# Mutating a nanobody against a ModE family regulator

The target, a ModE family transcriptional regulator from Bacteroidota (possibly one domain of it): MKNQMRDILTNGQFRVNGSLWLEGNGTRFFGPGPVELLQRIEETGSINQAAKKMGMSYKKAWEIVNRLNEIVGSPLVVTATGGEKGGGSSISDDAKQLIEWYLSLRERFRKFMEEESLKLTV

The starting nanobody: QVQLQESGGGLVQPGGSLRLSCAASGFSLFFSRMSWVRQAPGEGREWVSSINALDGEIYYADSVKGRFTIARDNVKNTLYLLMDSLKSDDTAVYYCARSRLMSDRFDSWGQGTQVTVSS

The two are predicted to dock like this:
């Protein structure tokens, strides 16, 4: 009768929370992880450094990048050949557009979760 | 490897309808701007219709507005062109073409499918 409902009511404010990603054929392939990886590659100029900052292996980082390249059909990470300053990595204009698109979608999702959380507040 | 394969062309009478398909592989249509381009005998290429990557905003050439409908099926990874009220001037080879997100140039083409409008 009273115990479980009272516990819920005394544990504070409820909120809706969630995570947003794209799936294809039942497999996740674009969402918070791949977005962060691309952003850290741009920030550091290095896939290896980006992977280290995320606590993932270099192999895993390359697997993510390669899978994204296949699905998009163009390179999302651009490697400078050993020119004036040697090699380095950056993200393509296509990758920047995908990040912007995802962040816009996530902001709409965040607003939805916020609106639903307000309905839970007394 | 990006590949595009058109199908659905054929002979049709004026006023008839036809649906073209373009099966895509090696990439997802959702992440590309996809277009139909046609080439009539002895003429240059004429852009027909496009659907943008991501948001799917649709554009038509004035010559086909109100008669043609572009659509994409992201599950089947297939682009369509539904052609209604066909005229003899629509006789052409129809190509499916791809552009990258941030490019206005076509970087991949199918082999084309022939549409002939004749009584």
């Amino acid at each position: 009768m009273k115990n479980q409902m009272r516990d819920i009511l005394t544990n504070g404010q409820f909120r809706v929370n969630g995570s947003l990603w794209l799936e294809g054929n039942g497999t996740r392939f674009f969402g918070p992880g791949p977005v962060e990886l691309l952003q850290r590659i741009e920030e550091t100029g290095s896939i290896n450094q980006a992977a280290k900052k995320m606590g993932m292996s270099y192999k895993k980082a390359w697997e993510i990048v390669n899978r994204l390249n296949e699905i998009v059909g163009s390179p999302l990470v651009v490697t400078a050949t050993g020119g004036e300053k040697g090699g380095g990595s950056s993200i393509s204009d296509d990758a920047k557009q995908l990040i912007e698109w995802y962040l816009s979608l996530r902001e709409r999702f965040r607003k939805f979760m916020e609106e639903e959380s307000l309905k839970l507040t007394v | 490897q990006v590949q595009l394969q058109e199908s659905g062309g054929g002979l049709v009478q004026p006023g008839g309808s036809l649906r073209l398909s373009c099966a895509a592989s090696g990439f997802s249509l959702f992440f590309s701007r996809m277009s139909w381009v046609r080439q009539a005998p002895g003429e240059g290429r004429e852009w027909v219709s496009s659907i943008n990557a991501l948001d799917g905003e649709i554009y038509y050439a004035d010559s086909v507005k109100g008669r043609f409908t572009i659509a994409r099926d992201n599950v089947k990874n297939t682009l369509y062109l539904l052609m209604d009220s066909l005229k003899s001037d629509d006789t052409a080879v129809y190509y499916c073409a791809r552009s990258r997100l941030m490019s206005d140039r076509f970087d991949s083409w199918g082999q084309g499918t022939q549409v002939t409008v004749s009584s």

Every structure and binding effect described here was computed, not measured. Residues are numbered sequentially along each chain, not by an antibody scheme, and belong to the binder unless labelled as the target's.

The site on the target included helical residues (E70 to V72, D93, D94, Q97, L98, W101 and R108), strand residues L22 and F29, and loop residues G73 and S74. Each mutant was made from the best design so far, called the incumbent, and compared with it.

## The target's loop and acidic helix

The first mutant combined F27M, S32R and R98K. In CDR1, F27 had only grazed target E70 to G73, and S32 had brushed target V72. In CDR3, R98 had rested on target G73 and hydrogen-bonded to its backbone. Following these mutations, the binder was predicted to bind more weakly. It could not be placed reliably on the target. Lysine may have been too short to keep arginine's hydrogen bond, but no mutation was tested separately.

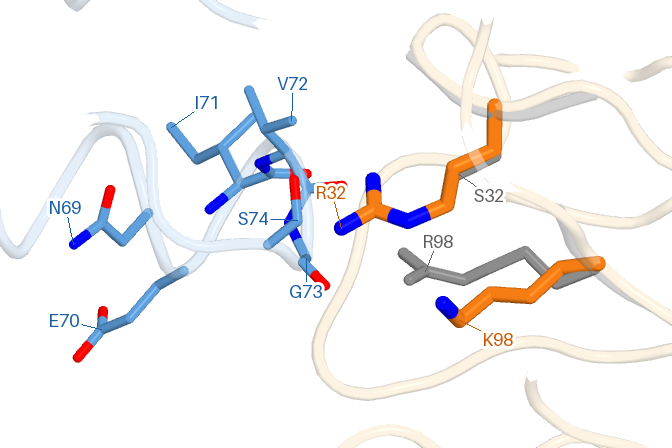
R98K and S32R laid onto the incumbent's pose near target N69 to S74, with old side chains gray, new ones orange and target residues blue. In every panel, a dashed line is a polar contact in that particular model; the text follows the consensus of the predictions, so the two can differ.

R100G, M102F and S103K all fell in CDR3. R100 had leaned on target S74, while S103 had no lasting contact. M102 had lain against target D93, D94 and Q97, its backbone hydrogen-bonded to that D94. It seemed that the trio left predicted affinity lower. The binding geometry was uncertain, though glycine would have removed the side chain meeting target S74 and may have loosened the loop.

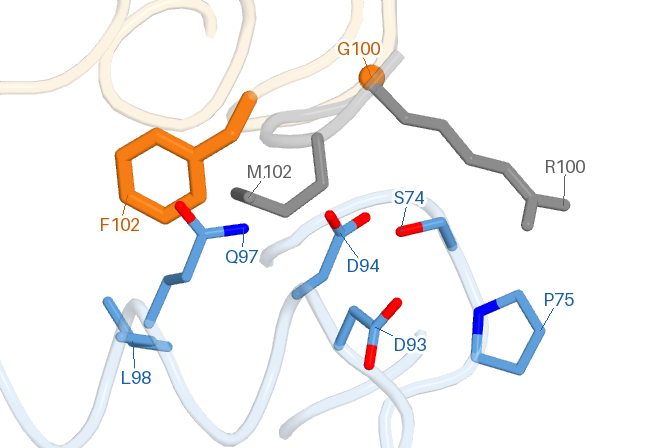
M102F and R100G near target S74, D93, D94 and Q97.

The next mutant joined F31I to R100S and M102H. F31, in CDR1, had nestled among target F29, I71, V72 and L98, while R100 and M102 had met the loop and acidic helix. This binder was expected to bind less tightly. No dependable pose emerged. Isoleucine perhaps filled the hydrophobic patch less fully than a phenyl ring, although the CDR3 mutations could equally have been responsible.

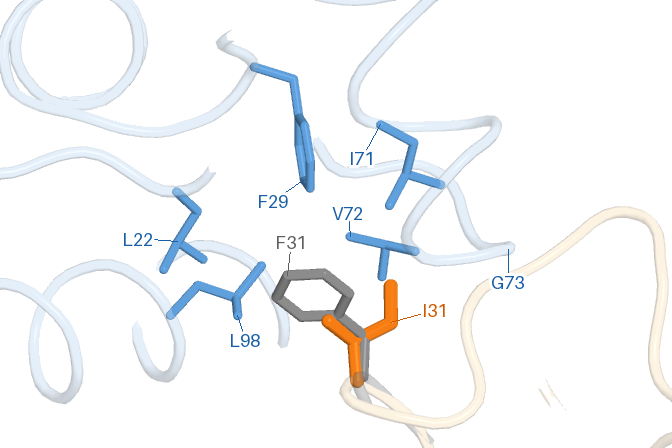
F31I laid onto the incumbent's pose among target L22, F29, I71, V72 and L98.

M102E alone replaced the methionine lying on target D93, D94 and Q97. Applied to the incumbent, it disfavored modelled binding. The glutamate's contacts could not be assigned, but a negative charge beside two aspartates was probably repelled where neutral methionine had fitted.

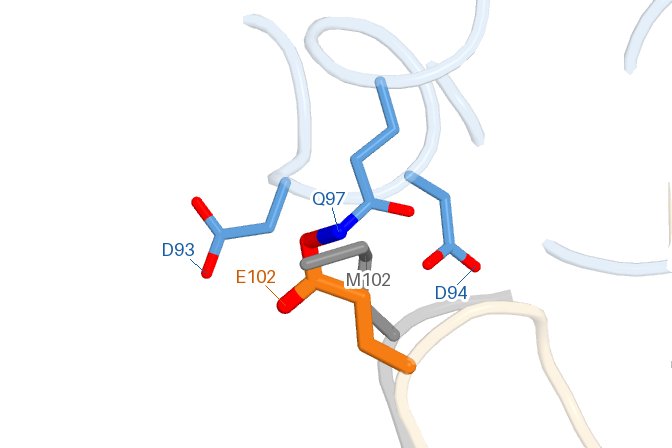
M102E beside target D93, D94 and Q97.

F27K and L101K put lysines in place of the lightly engaged CDR1 ring and a CDR3 leucine that had touched target D94. In this mutant, computed binding was diminished, and no clear arrangement was found. Lysine might look suited to an aspartate neighbor, but losing hydrophobic bulk at either position may have outweighed any attraction.

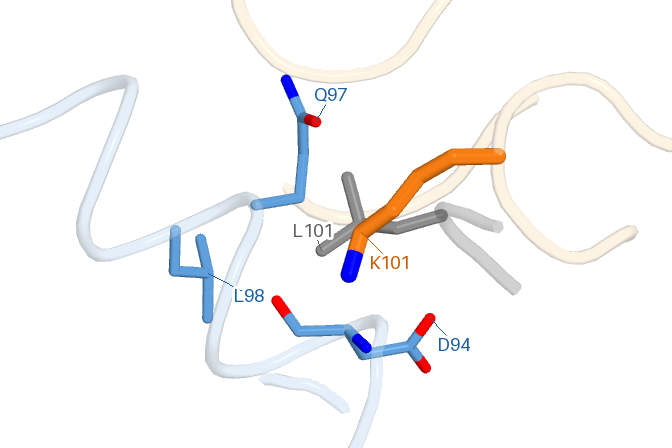
L101K laid onto the incumbent's pose near target D94, Q97 and L98.

R98N, L101H and M102K altered the CDR3 residues that had met target G73 and the helix around target D94. Following these mutations, predicted binding was weaker. Without a trustworthy pose the cause stayed open, but a lysine near the aspartates had again been no remedy when nonpolar side chains were lost.

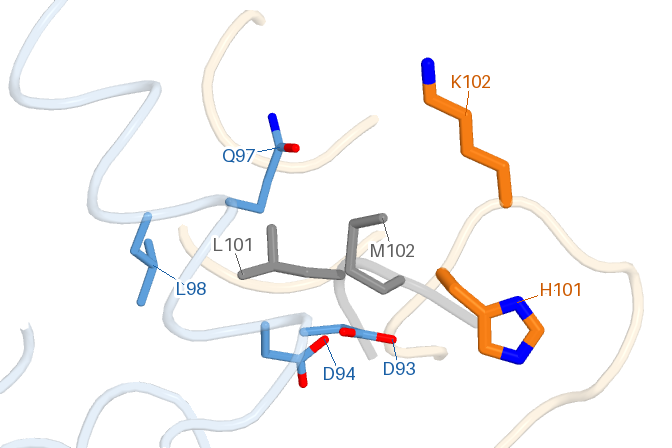
M102K and L101H laid onto the incumbent's pose near target D93, D94, Q97 and L98.

## CDR1 beside target F29 and I71

S28L changed a CDR1 serine whose only contact had been a backbone-to-backbone hydrogen bond with target I71. The mutation appeared to leave computed affinity far higher, and this mutant became the incumbent. L28 kept the hydrogen bond and packed against target F29 and I71, probably burying hydrophobic surface that serine was too small and polar to cover. Elsewhere, R100 gained a salt bridge with target D94.

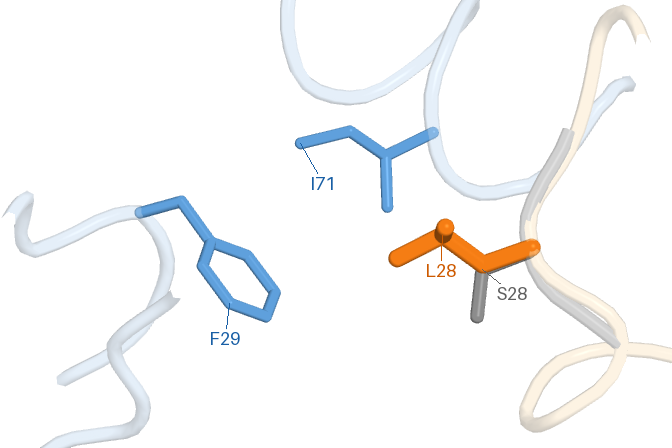
S28L beside target F29 and I71.

## CDR2 and CDR3 along the helix

D55E lengthened a CDR2 aspartate that had made no steady contact. The mutant was expected to bind about as tightly as the incumbent, and was not kept. E55 hydrogen-bonded to target W101 and formed a salt bridge with target R108, while L101 reached target L98. The cost of stripping water from charged groups may have offset these gains.

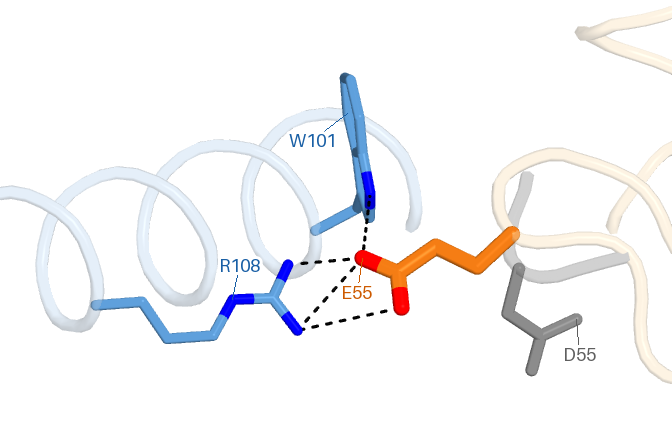
D55E near target W101 and R108.

D55E was then combined with R100H and R105T. R100 had lain against target S74 and D94, pairing with the latter's charge; neither D55 nor CDR3's R105 had a stable partner. Applied to the incumbent, the set disfavored predicted binding. E55 again engaged target W101 and R108, and T105 stayed free. H100 still touched target S74 but offered target D94 only a hydrogen bond, so the lost salt bridge was a likely cause.

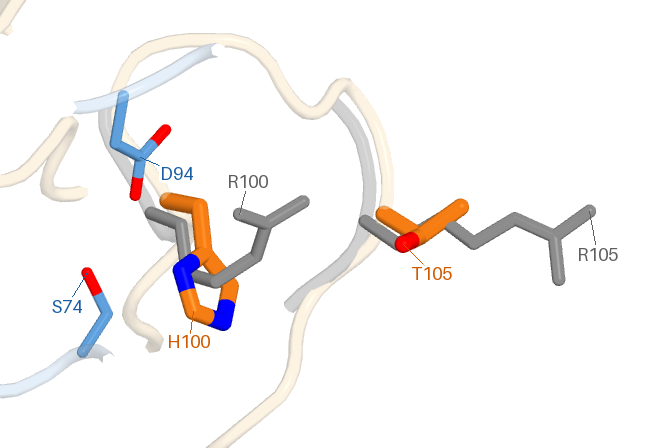
R100H and R105T, with target S74 and D94.

R100H alone replaced that same arginine on target S74 and D94. Modelled binding was greatly diminished, and the pose became unreliable. Histidine, shorter and mostly uncharged, was presumably a poor partner for the aspartate. The milder loss in the preceding mutant suggested that D55E or R105T had cushioned it.

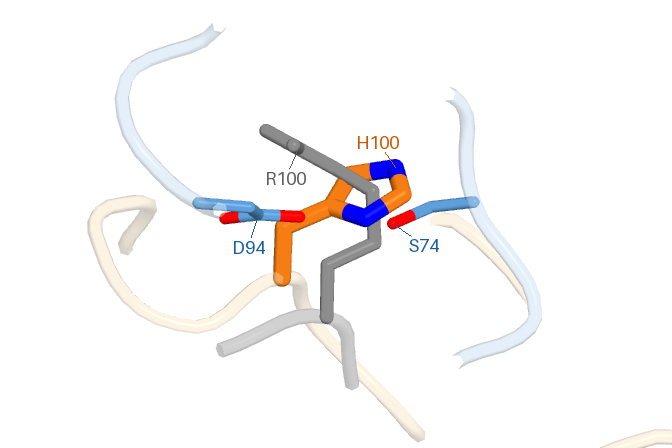
R100H beside target S74 and D94.

## Across the three CDRs

L28D and L54Y replaced the CDR1 leucine on target F29 and I71 and a CDR2 leucine on target W101. Following the pair, the binder was predicted to bind far more weakly. No credible placement remained. Aspartate was probably costly against a hydrophobic patch, although the bulkier tyrosine may also have interfered.

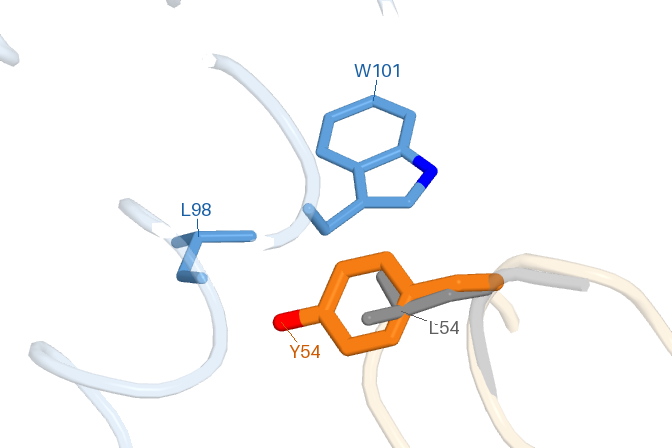
L54Y laid onto the incumbent's pose near target L98 and W101.

F27W and R100H enlarged the ring skimming target E70 to G73 and exchanged the arginine paired with target D94. Together they seemed to leave computed affinity far lower. The new contacts were unresolved. R100H alone had been similarly damaging, so this mutant revealed little about tryptophan.

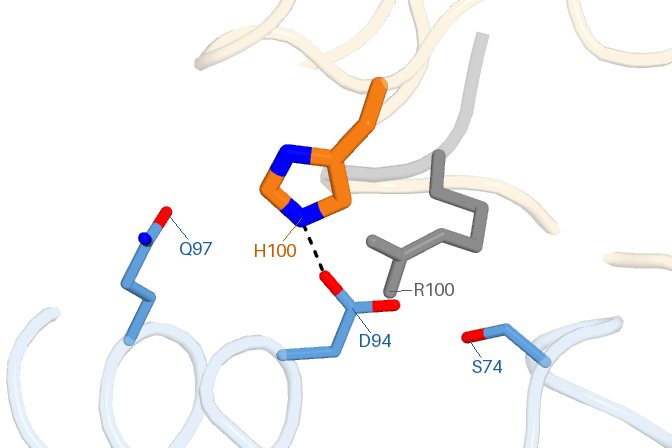
R100H near target S74, D94 and Q97.

F27W was also tried with D55E and, in CDR3, D104P. F27 had made only glancing contact, and neither aspartate had held the target. This binder was expected to bind more tightly, and all three mutations were carried forward. W27 settled on target G73, where the lack of a side chain can let a broad ring approach. E55 packed against and hydrogen-bonded to target W101 and formed its salt bridge with target R108, while L101 gained target L98. P104 made no steady contact but may have stiffened CDR3. Since D55E alone had been neutral, the gain probably required at least one of the other mutations.

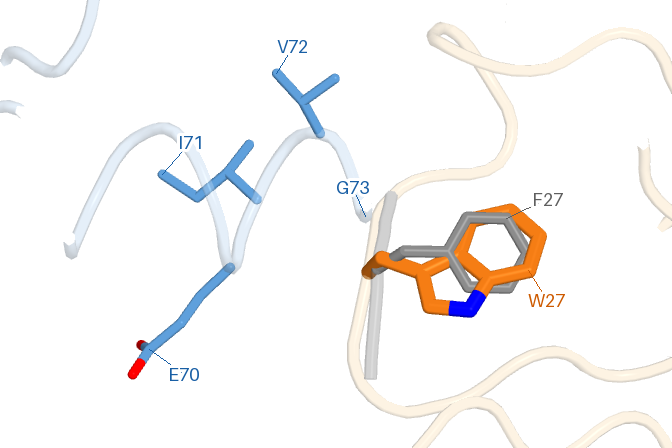
F27W beside target E70, I71, V72 and G73.

N52E in CDR2 and F106P in CDR3 changed residues with no persistent target contact. Applied to the incumbent, they favored modelled binding, and both were kept. Neither new residue engaged the target. However, W27 now reached target V72, F30 in CDR1 reached target L22, and L54 reached target L98, while R98 lost a hydrogen bond to the backbone of target V72. The loops may have settled differently, but the contacts did not show how either mutation acted.

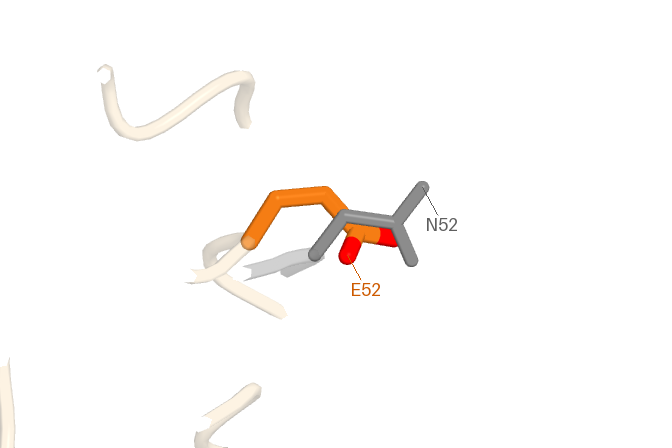
N52E, with no target residue close enough to be drawn.

W27F, L28T and R100G shrank side chains that had covered target V72 and G73, target F29 and I71, and target S74 and D94, respectively. Predicted binding was greatly diminished, and the mutant had no well-defined pose. Reduced hydrophobic coverage and the missing salt bridge could both have contributed.

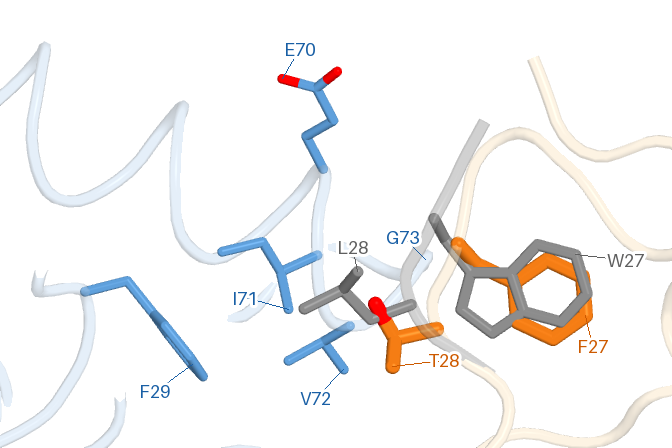
W27F and L28T near target F29 and E70 to G73.

## The whole interface

The best design carried F27W, S28L, N52E, D55E, D104P and F106P. Its interface was modelled with confidence, and it was predicted to bind far more strongly than the starting nanobody.

Its sequence: QVQLQESGGGLVQPGGSLRLSCAASGWLLFFSRMSWVRQAPGEGREWVSSIEALEGEIYYADSVKGRFTIARDNVKNTLYLLMDSLKSDDTAVYYCARSRLMSPRPDSWGQGTQVTVSS

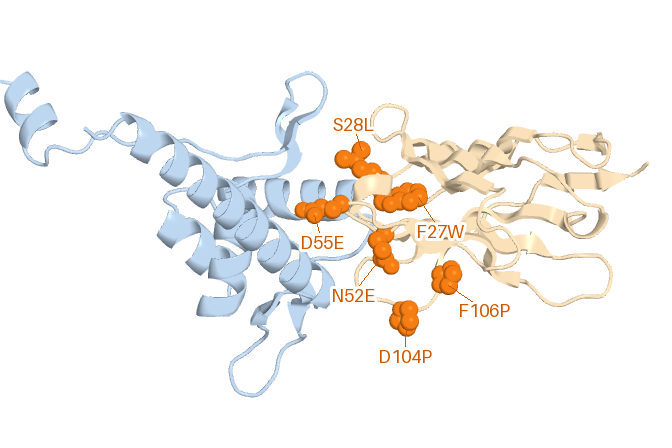
The final complex, with the target pale blue, the binder pale orange and side chains that differ from the start as orange spheres.

The predictions favored hydrophobic coverage of the target's nonpolar patch. The clearest case was leucine at 28, on target F29 and I71. Aromatic F31 shared that patch, while F30 and L54 met target W101, though none of these three was mutated alone.

In CDR3, they favored arginine at 100, paired with target D94, and neutral methionine at 102 beside the target's aspartates. Leucine at 101 and arginine at 98, bonded to the target's backbone, had support only from combined mutants. Tryptophan at 27, glutamates at 52 and 55, and prolines at 104 and 106 were likewise favored only in groups.

The predictions argued most directly against histidine at 100 and glutamate at 102. Less directly, they discouraged polar or charged residues at 28, small residues at 100, and trading CDR3's nonpolar side chains for lysine merely because the target nearby was acidic.